# Designing an antibody Fv against the toxin RelE

Target, the addiction module toxin RelE from Bdellovibrionales: MNHVVWNQKVLKELRSFPEEVKDQLGFLIYRLQLGENVGMPQSRSMSSLGMGCHELRVKDKSGIFRVFYYLKIKDKVLIFHAFQKKTEKTSAKDLEQGKKNLKEMLNEKV

Starting binder: VH: EVQLVESGGGLVQPGGSLRLSCAASGFSFDERVAHWVRQAPGKGLEWVGWIDTKSGSTDYADSVKGRFTISADTSKNTAYLQMNSLRAEDTAVYYCARVEKNRLYWGQGTLVTVSS VL: DIQMTQSPSSLSASVGDRVTITCRASQDIELNLAWYQQKPGKAPKLLIYSLGTSFSGVPSRFSGSGSGTDFTLTISSLQPEDFATYYCQQLYNSPPTFGQGTKVEIK

The predicted pose of the binder on its target:
């Protein structure tokens, strides 16, 4: 089991996504909570964010959505950034915001 | 079409053993996690345990820990629940549940009755 | 283990009614909760997960809310096929325990 911990601003962003996107993300998070290691095409490792970092990958007719998470196996999943992609490549802004959020979450959570 | 079928249930005396199977058919992708959930007659749901079929990692409810063992055979797309040292309170319908793609699948359950 | 307490244990309602079912955790589980529906003689069915949205193929009249220790499943307009037993399950710690269930019956 991996319980999920959300950054509150990230949770607000997630709740603003289209219903079909939230349904897909919610089920992927449910799979992670049950202990499943979700792989491509729905999740990929994100070495640019550091060890243990991954992204959930969802697309819909409304757009392309990404959620950055940190997985500490058999412990927790930290959801630390969520955004709709505006370009093919993940922006430096989203990467830097993700790194900042993760650092804050790791410093505040035991 | 993805389908889960539990089998191996039946009547067994206290202290006995049974092995339940959860056979998956119609899978087109990697299986990951299989759960066992039981329901005593007229009672609610109780989680029994799970296995990550790729890594072999498991976990169990305290009520069955040390007596029940979950395993999987990926070549047969089947998860197993080995139940040893059975007690009357283990009497239940046993369900398996598995994720495939974006759906949670359940079998129809198999009844285990532990009685003298 | 985290104890999940559902309320009410049973209720009677008419088609078209708004139904609410509550689930209380013995400790803070944040948003780590799911809801299931079970009809007699059938396996459970996943309804609602962490974001309060319905699972694919679940009617939109089902919604989930709450966080921390107090959670609510709402059926906005009860239909004939909704008469069933509903379970919450915490997904915070192992074992992922279920509530005792809430039976929804025809009035």
């Amino acid at each position: 089991m991996n319980h999920v911990v959300w950054n509150q601003k990230v949770l607000k962003e997630l709740r603003s996504f289209p219903e079909e996107v939230k349904d897909q993300l919610g089920f992927l998070i449910y799979r992670l909570q049950l202990g499943e290691n979700v792989g491509m095409p729905q999740s990929r490792s994100m070495s640019s964010l550091g060890m243990g970092c991954h992204e959930l990958r969802v697309k819909d007719k409304s757009g392309i959505f990404r959620v950055f998470y940190y997985l500490k196996i058999k412990d927790k999943v930290l959801i630390f950034h969520a955004f709709q992609k505006k370009t093919e490549k993940t922006s430096a802004k989203d990467l830097e915001q993700g790194k900042k959020n993760l650092k804050e979450m790791l410093n505040e959570k035991v | 079409e993805v389908q889960l079928v539990e089998s191996g249930g039946g009547l067994v005396q206290p202290g006995g053993s049974l092995r339940l199977s959860c056979a998956a058919s119609g899978f087109s992708f990697d299986e990951r996690v299989a759960h066992w959930v039981r329901q005593a007659p007229g009672k609610g749901l109780e989680w029994v345990g799970w296995i990550d079929t790729k890594s072999g990692s498991t976990d169990y409810a305290d009520s069955v820990k040390g007596r029940f063992t979950i395993s999987a055979d990926t070549s047969k797309n089947t998860a197993y629940l080995q139940m040893n040292s059975l007690r009357a309170e283990d009497t239940a319908v046993y369900y398996c549940a598995r994720v495939e793609k974006n759906r949670l699948y359940w079998g129809q359950g198999t009844l285990v009755t532990v009685s003298s | 283990d985290i104890q999940m307490t559902q309320s009410p244990s049973s209720l009677s309602a008419s088609v078209g009614d708004r139904v609410t079912i509550t689930c209380r955790a013995s400790q803070d589980i944040e948003l780590n909760l799911a809801w299931y529906q079970q009809k007699p003689g059938k396996a459970p069915k996943l309804l609602i997960y962490s974001l309060g949205t319905s699972f694919s193929g679940v009617p939109s009249r089902f919604s989930g809310s709450g966080s921390g220790t107090d959670f609510t499943l709402t059926i906005s307009s009860l239909q004939p096929e909704d008469f069933a037993t509903y379970y919450c399950q915490q997904l915070y710690n192992s074992p992922p325990t279920f509530g005792q269930g809430t039976k929804v019956e025809i009035k």

The target site includes the N-terminal stretch from Met1 to Trp6, a helical face bearing Phe27, Tyr30 and Gln33, and the loop around Glu36. Binder residues are marked VH or VL, unmarked residues are the target's, and numbering is sequential along each chain. All structures and outcomes here are computed predictions, not laboratory measurements.

## VH p.Asn102Asp; VL p.Glu30Leu, p.Ser50Asn

VH Asn102 rests against Phe27, VL Glu30 grazes Val4 through Trp6, and VL Ser50 hydrogen-bonds to Gln33. Will these mutations let the binder engage the target more strongly?

Result: No, less strongly, by prediction. VL Asn50 keeps the Gln33 bond and VL Leu30 meets Val5 and Trp6, but VH Asp102 only skims Phe27. A charge beside that ring may be unfavorable.

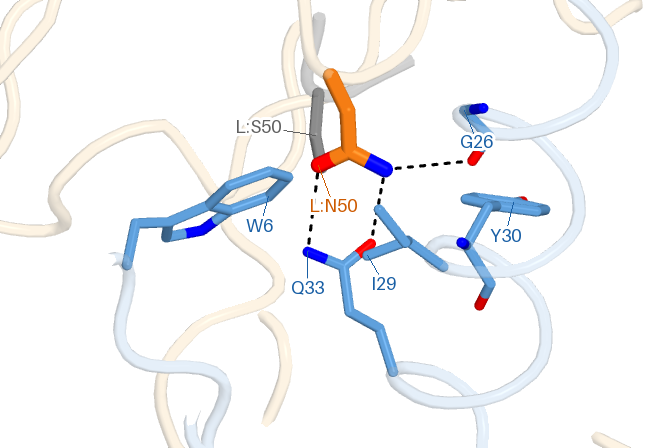
VL p.Ser50Asn near Gly26 and Gln33, with the old side chain gray, the new one orange and target residues blue. Throughout, dashed lines are the polar contacts of just the one model drawn; some don't hold up in repeat predictions, and the text doesn't count them.

## VL p.Leu51Ile, p.Leu91Arg

VL Leu51 touches Trp6, Leu14 and Lys22, and VL Leu91 touches Met1, Tyr30 and Gln33. What does this pair do to binding?

Result: It greatly weakens predicted binding, leaving no reliable pose. Arginine may be too long and charged for its largely nonpolar surroundings.

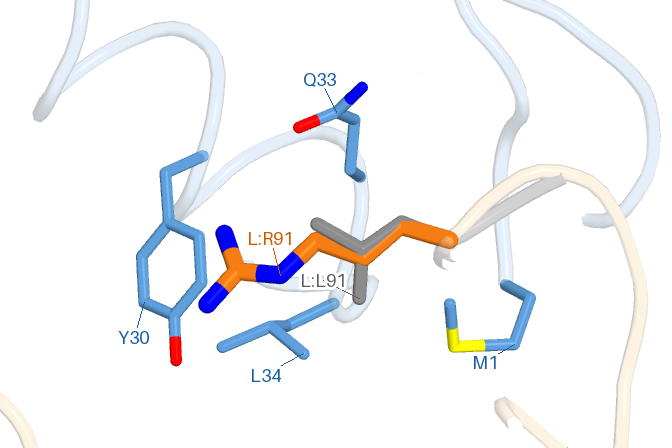
VL p.Leu91Arg, overlaid on the earlier pose, near Met1 and Tyr30.

## VH p.Arg103Phe, p.Leu104Arg; VL p.Tyr92Asp

Both original VH residues graze Phe27, while VL Tyr92 lies against His3 and bonds to it through its own backbone. Do these mutations make a better binder?

Result: No, a far worse one is predicted, with no dependable placement. Removing the ring beside His3 or adding charge near Tyr30 could be responsible.

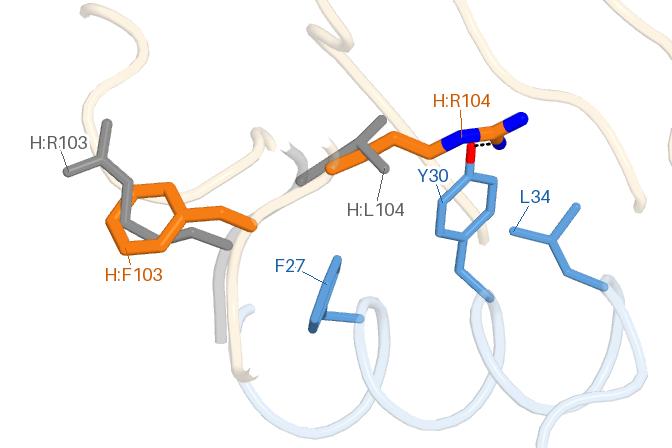
VH p.Leu104Arg and p.Arg103Phe near Phe27 and Tyr30.

## VH p.Leu104Phe; VL p.Asn93Ser

VH Leu104 brushes Phe27 and Tyr30, and VL Asn93 brushes His3. If the binder carried these mutations, would binding get stronger?

Result: No, it is expected to weaken instead. VH Phe104 reaches Tyr30 and Leu34, but VH Asn102 loses Phe27, perhaps because the ring shifts the loop.

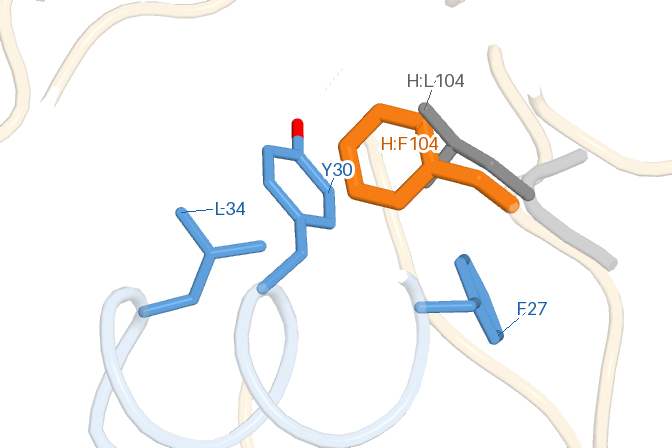
VH p.Leu104Phe near Tyr30 and Leu34.

## VH p.Leu104Val; VL p.Asn32Val

VH Leu104 makes only light contact, whereas VL Asn32 hydrogen-bonds to Gln33 and the Val4 backbone. True or false: this variant binds less tightly than the best design so far.

Result: True, it is predicted to bind far less tightly, and its pose is uncertain. Valine cannot supply the amide's hydrogen bonds, a likely cost.

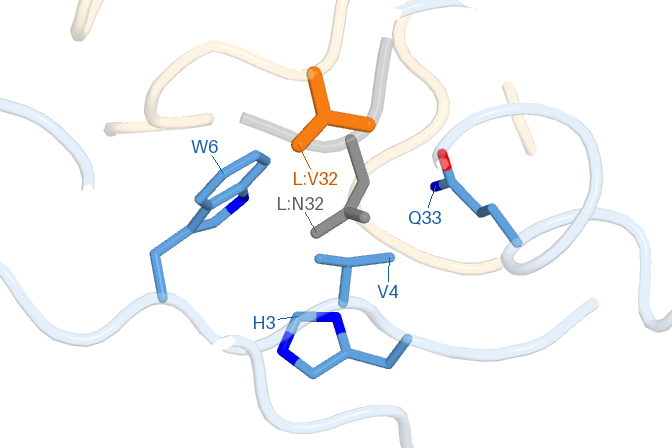
VL p.Asn32Val near Val4 and Gln33.

## VL p.Tyr49Phe, p.Leu91Asn

VL Tyr49 lies along the helix and bonds to the Asp23 backbone; VL Leu91 touches Met1, Tyr30 and Gln33. Should this variant be considered a downgrade?

Result: Yes, a large predicted downgrade, without a trustworthy pose. Losing either the tyrosine hydroxyl or the leucine's nonpolar surface could explain it.

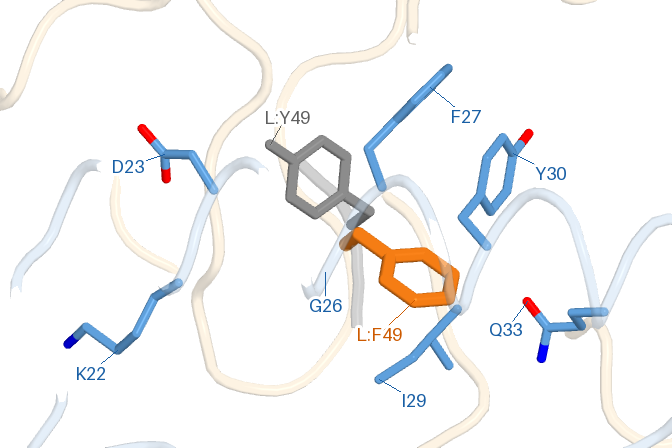
VL p.Tyr49Phe near Asp23, Phe27 and Tyr30.

## VL p.Glu30Asp, p.Leu31Trp, p.Asn32Asp

VL Glu30 skims Trp6, VL Leu31 contacts Trp6 and Leu11, and VL Asn32 bridges Val4 and Gln33. Will this altered loop engage the target more strongly?

Result: No, far less strongly in the prediction. VL Trp31 retains both partners, but VL Asp32 loses the Val4 bond and VL Tyr92 its His3 bond. Aspartate's inability to donate a side-chain hydrogen bond may matter.

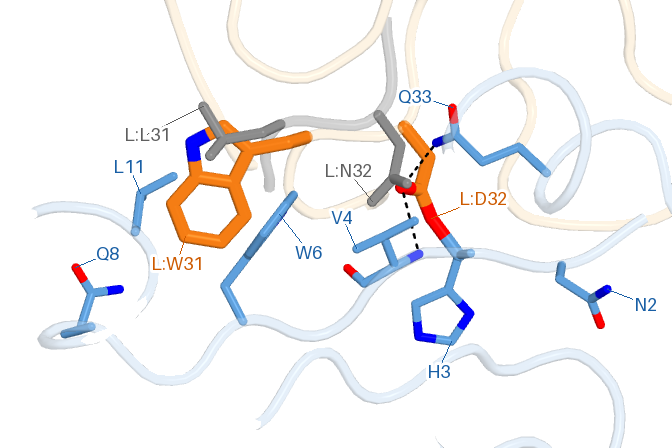
VL p.Asn32Asp and p.Leu31Trp near Val4, Trp6 and Gln33.

## VH p.Val99Ala, p.Asn102Tyr

In CDR-H3, VH Val99 touches Phe27 and Arg31, and VH Asn102 touches Phe27. What do these mutations do to binding?

Result: They strengthen predicted binding and are carried forward. VH Ala99 keeps both contacts, VH Tyr102 reaches Gln24, Leu28 and Gln42, and VH Leu104 settles against Phe27. The tyrosine's broader coverage plausibly helps, though neither mutation is tested alone.

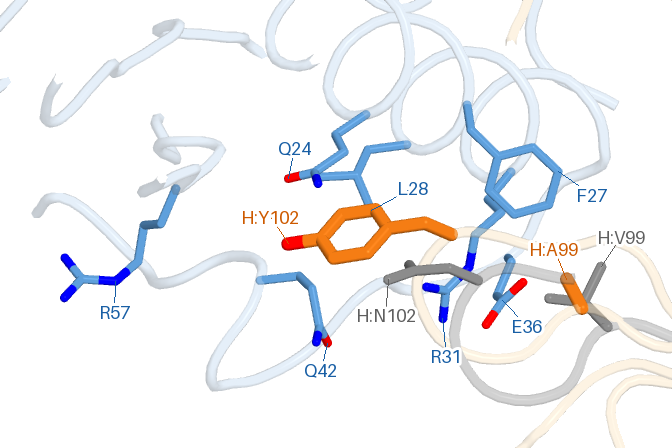
VH p.Asn102Tyr and p.Val99Ala near Gln24, Phe27 and Leu28.

## VL p.Asn32Phe, p.Phe55Tyr

VL Asn32 still bridges Val4 and Gln33, while VL Phe55 now touches Leu14, Lys22 and Gly26. Does this pair make a better binder?

Result: No, a much worse one, as modelled. VL Phe32 contacts Val4, Trp6 and Gln33, and VL Tyr55 meets Phe27. Aromatic packing apparently cannot replace the lost hydrogen bonds.

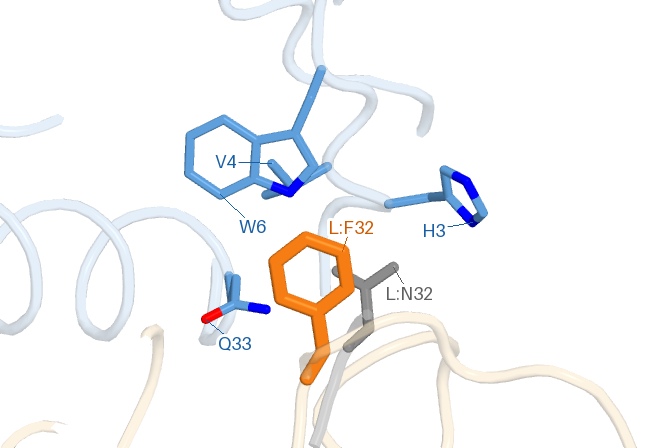
VL p.Asn32Phe near Val4, Trp6 and Gln33.

## VH p.Glu31Thr; VL p.Pro96Leu

VH Glu31 grazes Glu36, and VL Pro96 sits against Met1. With these mutations, would binding get stronger?

Result: Yes, it is predicted to get stronger, and both are kept. VL Leu96 and VH Trp50 contact Met1, and VH His35 bonds to the Leu34 backbone. Better enclosure of Met1 or less repulsion from Glu36 may contribute.

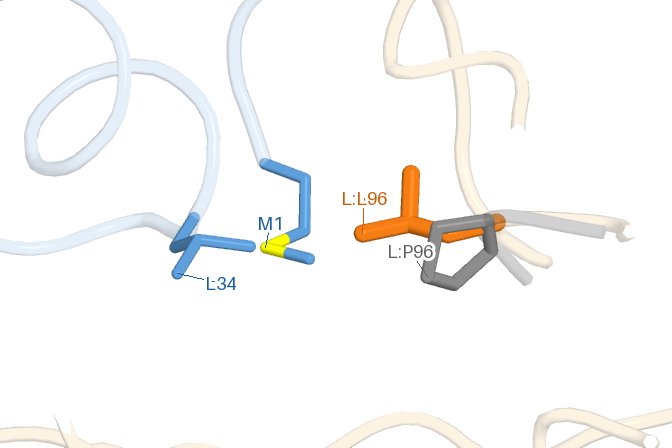
VL p.Pro96Leu near Met1 and Leu34.

## VL p.Leu51Phe, p.Leu91Phe

VL Leu51 contacts Trp6 and Leu14; VL Leu91 contacts Tyr30 and Gln33. True or false: this variant binds less tightly than the best design so far.

Result: True, far less tightly, by prediction. VL Phe51 trades Leu14 for Leu11 and Gly26, VL Phe91 loses Gln33, and the VH His35 bond disappears. The rings may be too bulky.

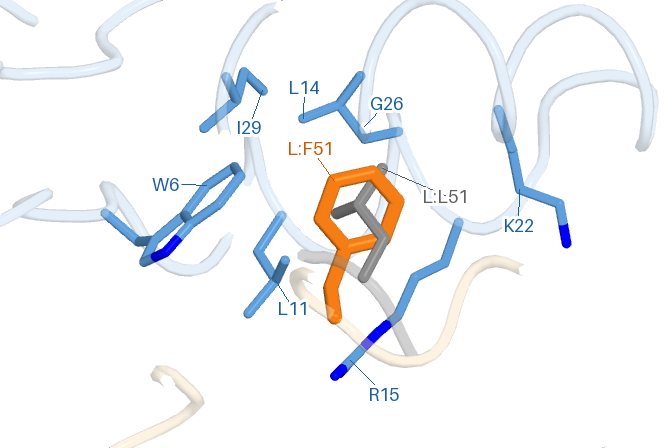
VL p.Leu51Phe near Trp6, Leu11 and Leu14.

## VL p.Leu31Val, p.Ser54Asp

VL Leu31 rests on Trp6 and Leu11, and VL Ser54 brushes Asp23. Is this variant a downgrade?

Result: No, essentially a lateral move in predicted binding, and it is not kept. VL Val31 retains both contacts, suggesting that a smaller nonpolar side chain suffices.

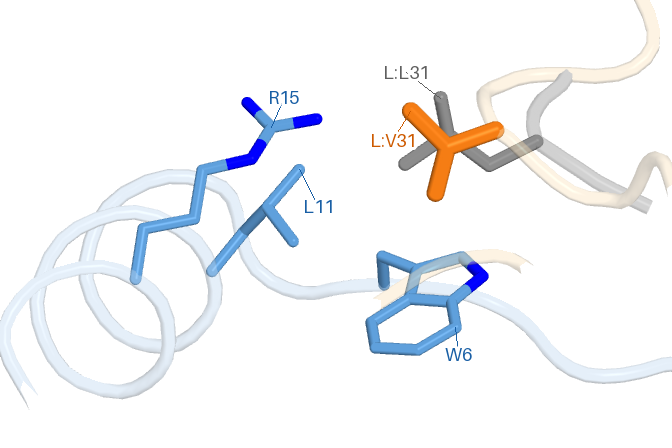
VL p.Leu31Val near Trp6 and Leu11.

## VH p.Phe29Pro, p.Val33Ala; VL p.Glu30Asp

VH Phe29 has no consistent target contact, VH Val33 touches Glu36, and VL Glu30 skims Val4 through Trp6. Will this variant engage the target more strongly?

Result: Yes, more strongly as computed, and all three are kept. The backbones of VH Arg32 and VH Ala33 bond to Glu36, and VL Asp30 bonds to the Trp6 backbone. Shorter side chains may allow a closer fit; contacts do not explain the proline's role.

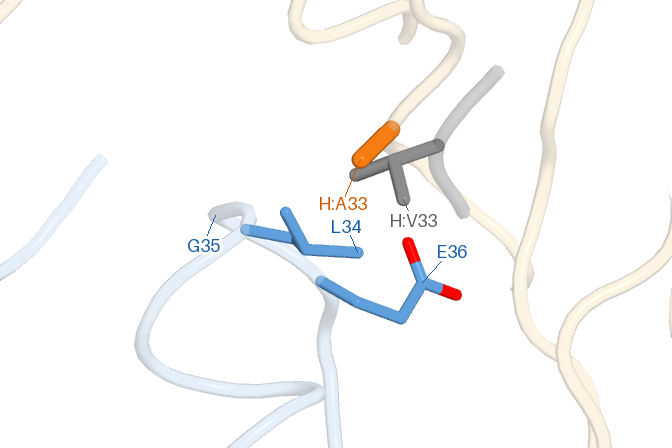
VH p.Val33Ala near Gly35 and Glu36.

## VL p.Phe55Ser, p.Asn93Glu, p.Ser94Thr

VL Phe55 now contacts Asp23, VL Asn93 grazes His3, and VL Ser94 grazes Met1. What do these mutations do to binding?

Result: Nothing notable; predicted binding holds steady, and they are dropped. VL Ser55 only skims Asp23, while VL Thr94 meets Met1. These positions seem peripheral.

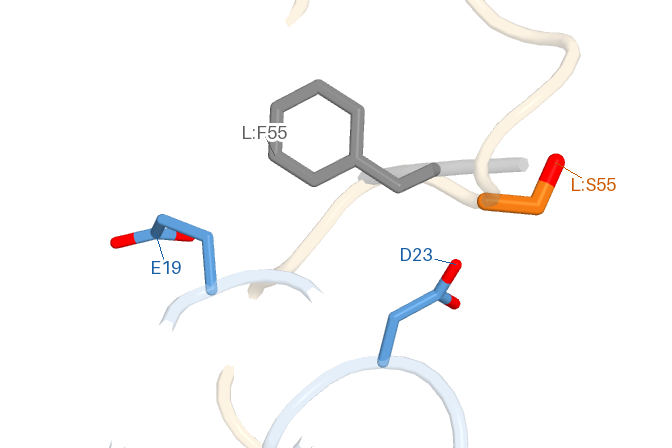
VL p.Phe55Ser near Glu19 and Asp23.

## VL p.Leu31Pro, p.Phe55Leu

VL Leu31 touches Trp6 and Leu11, and VL Phe55 touches Asp23. Do these mutations make a better binder?

Result: No, a worse one is predicted. VL Pro31 keeps both partners and VL Leu55 reaches Phe27, but VL Asn32 loses His3 and VH Ala99 loses Phe27. With polar contacts gained elsewhere, the cause is unclear; proline may strain the loop.

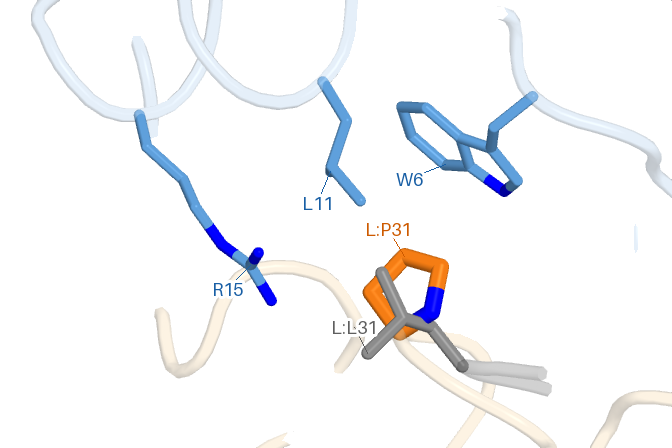
VL p.Leu31Pro near Trp6 and Leu11.

## VL p.Asn32Thr, p.Leu51Arg

VL Asn32 bonds to Val4 and Gln33, and VL Leu51 nestles against Trp6 and Leu14. If the binder carried this pair, would binding get stronger?

Result: No, it is expected to weaken sharply. VL Thr32 makes neither bond, and VL Arg51 sits near Arg15. Lost bonds and charge repulsion are both plausible causes.

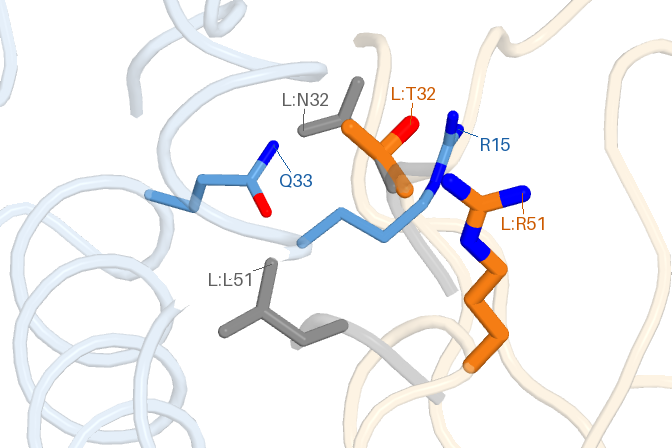
VL p.Leu51Arg and p.Asn32Thr near Arg15 and Gln33, with the old binder overlaid on the new pose.

## VH p.Arg32Lys; VL p.Ser94Asp, p.Leu96Phe

VH Arg32 engages Glu36 and Asn37, VL Ser94 brushes Met1, and VL Leu96 rests against it. True or false: this variant binds less tightly than the best design so far.

Result: True, far less tightly, as modelled. VH Lys32 adds a bond to the Gly35 backbone, but VL Asn32 loses His3 and Val4. VL Phe96, still against Met1, may displace the target's N-terminus.

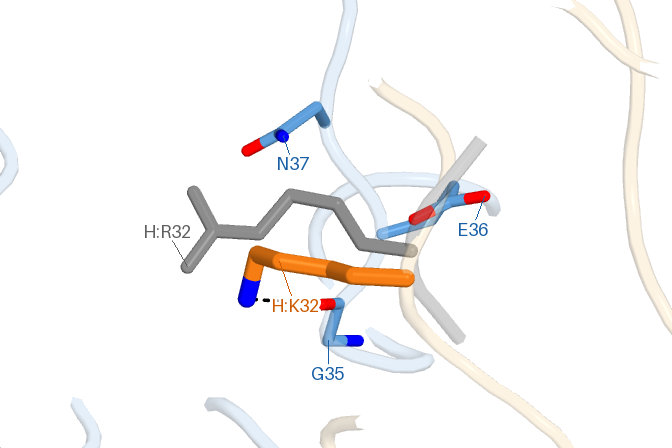
VH p.Arg32Lys near Gly35, Glu36 and Asn37.

## The overall best design

The best design is predicted to bind far better than the start. It carries VH p.Phe29Pro, p.Glu31Thr, p.Val33Ala, p.Val99Ala and p.Asn102Tyr, with VL p.Glu30Asp and p.Pro96Leu.

Final sequence: VH: EVQLVESGGGLVQPGGSLRLSCAASGFSPDTRAAHWVRQAPGKGLEWVGWIDTKSGSTDYADSVKGRFTISADTSKNTAYLQMNSLRAEDTAVYYCARAEKYRLYWGQGTLVTVSS VL: DIQMTQSPSSLSASVGDRVTITCRASQDIDLNLAWYQQKPGKAPKLLIYSLGTSFSGVPSRFSGSGSGTDFTLTISSLQPEDFATYYCQQLYNSPLTFGQGTKVEIK

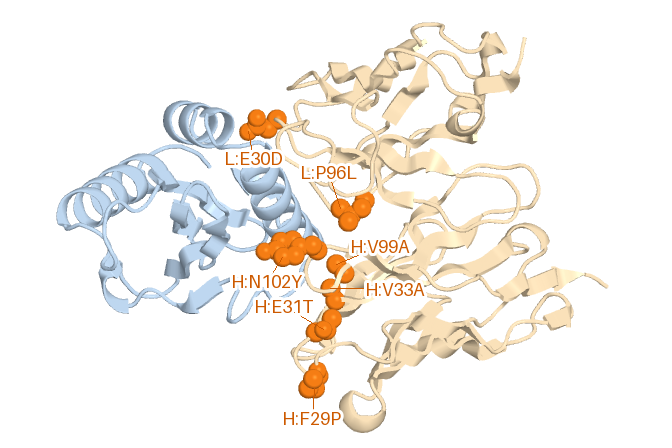
The final complex, with the target pale blue, the binder pale orange and mutated side chains as orange spheres.

## What this target wants

Along the target's N-terminal stretch, the predictions favor short polar side chains that bond to backbone: VL Asp30 to Trp6, and VL Asn32 to Val4. Leucines suit VL 51, 91 and 96, facing Trp6, Tyr30 and Met1 respectively. VL Tyr49 and VH Tyr102 offer the helix both rings and hydrogen bonds, while neutral VH Thr31 and small VH Ala33 suit Glu36.

The predictions disfavor replacing VL Asn32, putting arginine or phenylalanine at VL 51 or 91, and possibly enlarging VL 96 or removing the VL Tyr49 hydroxyl. Because every variant combines mutations, each single-position preference remains an inference.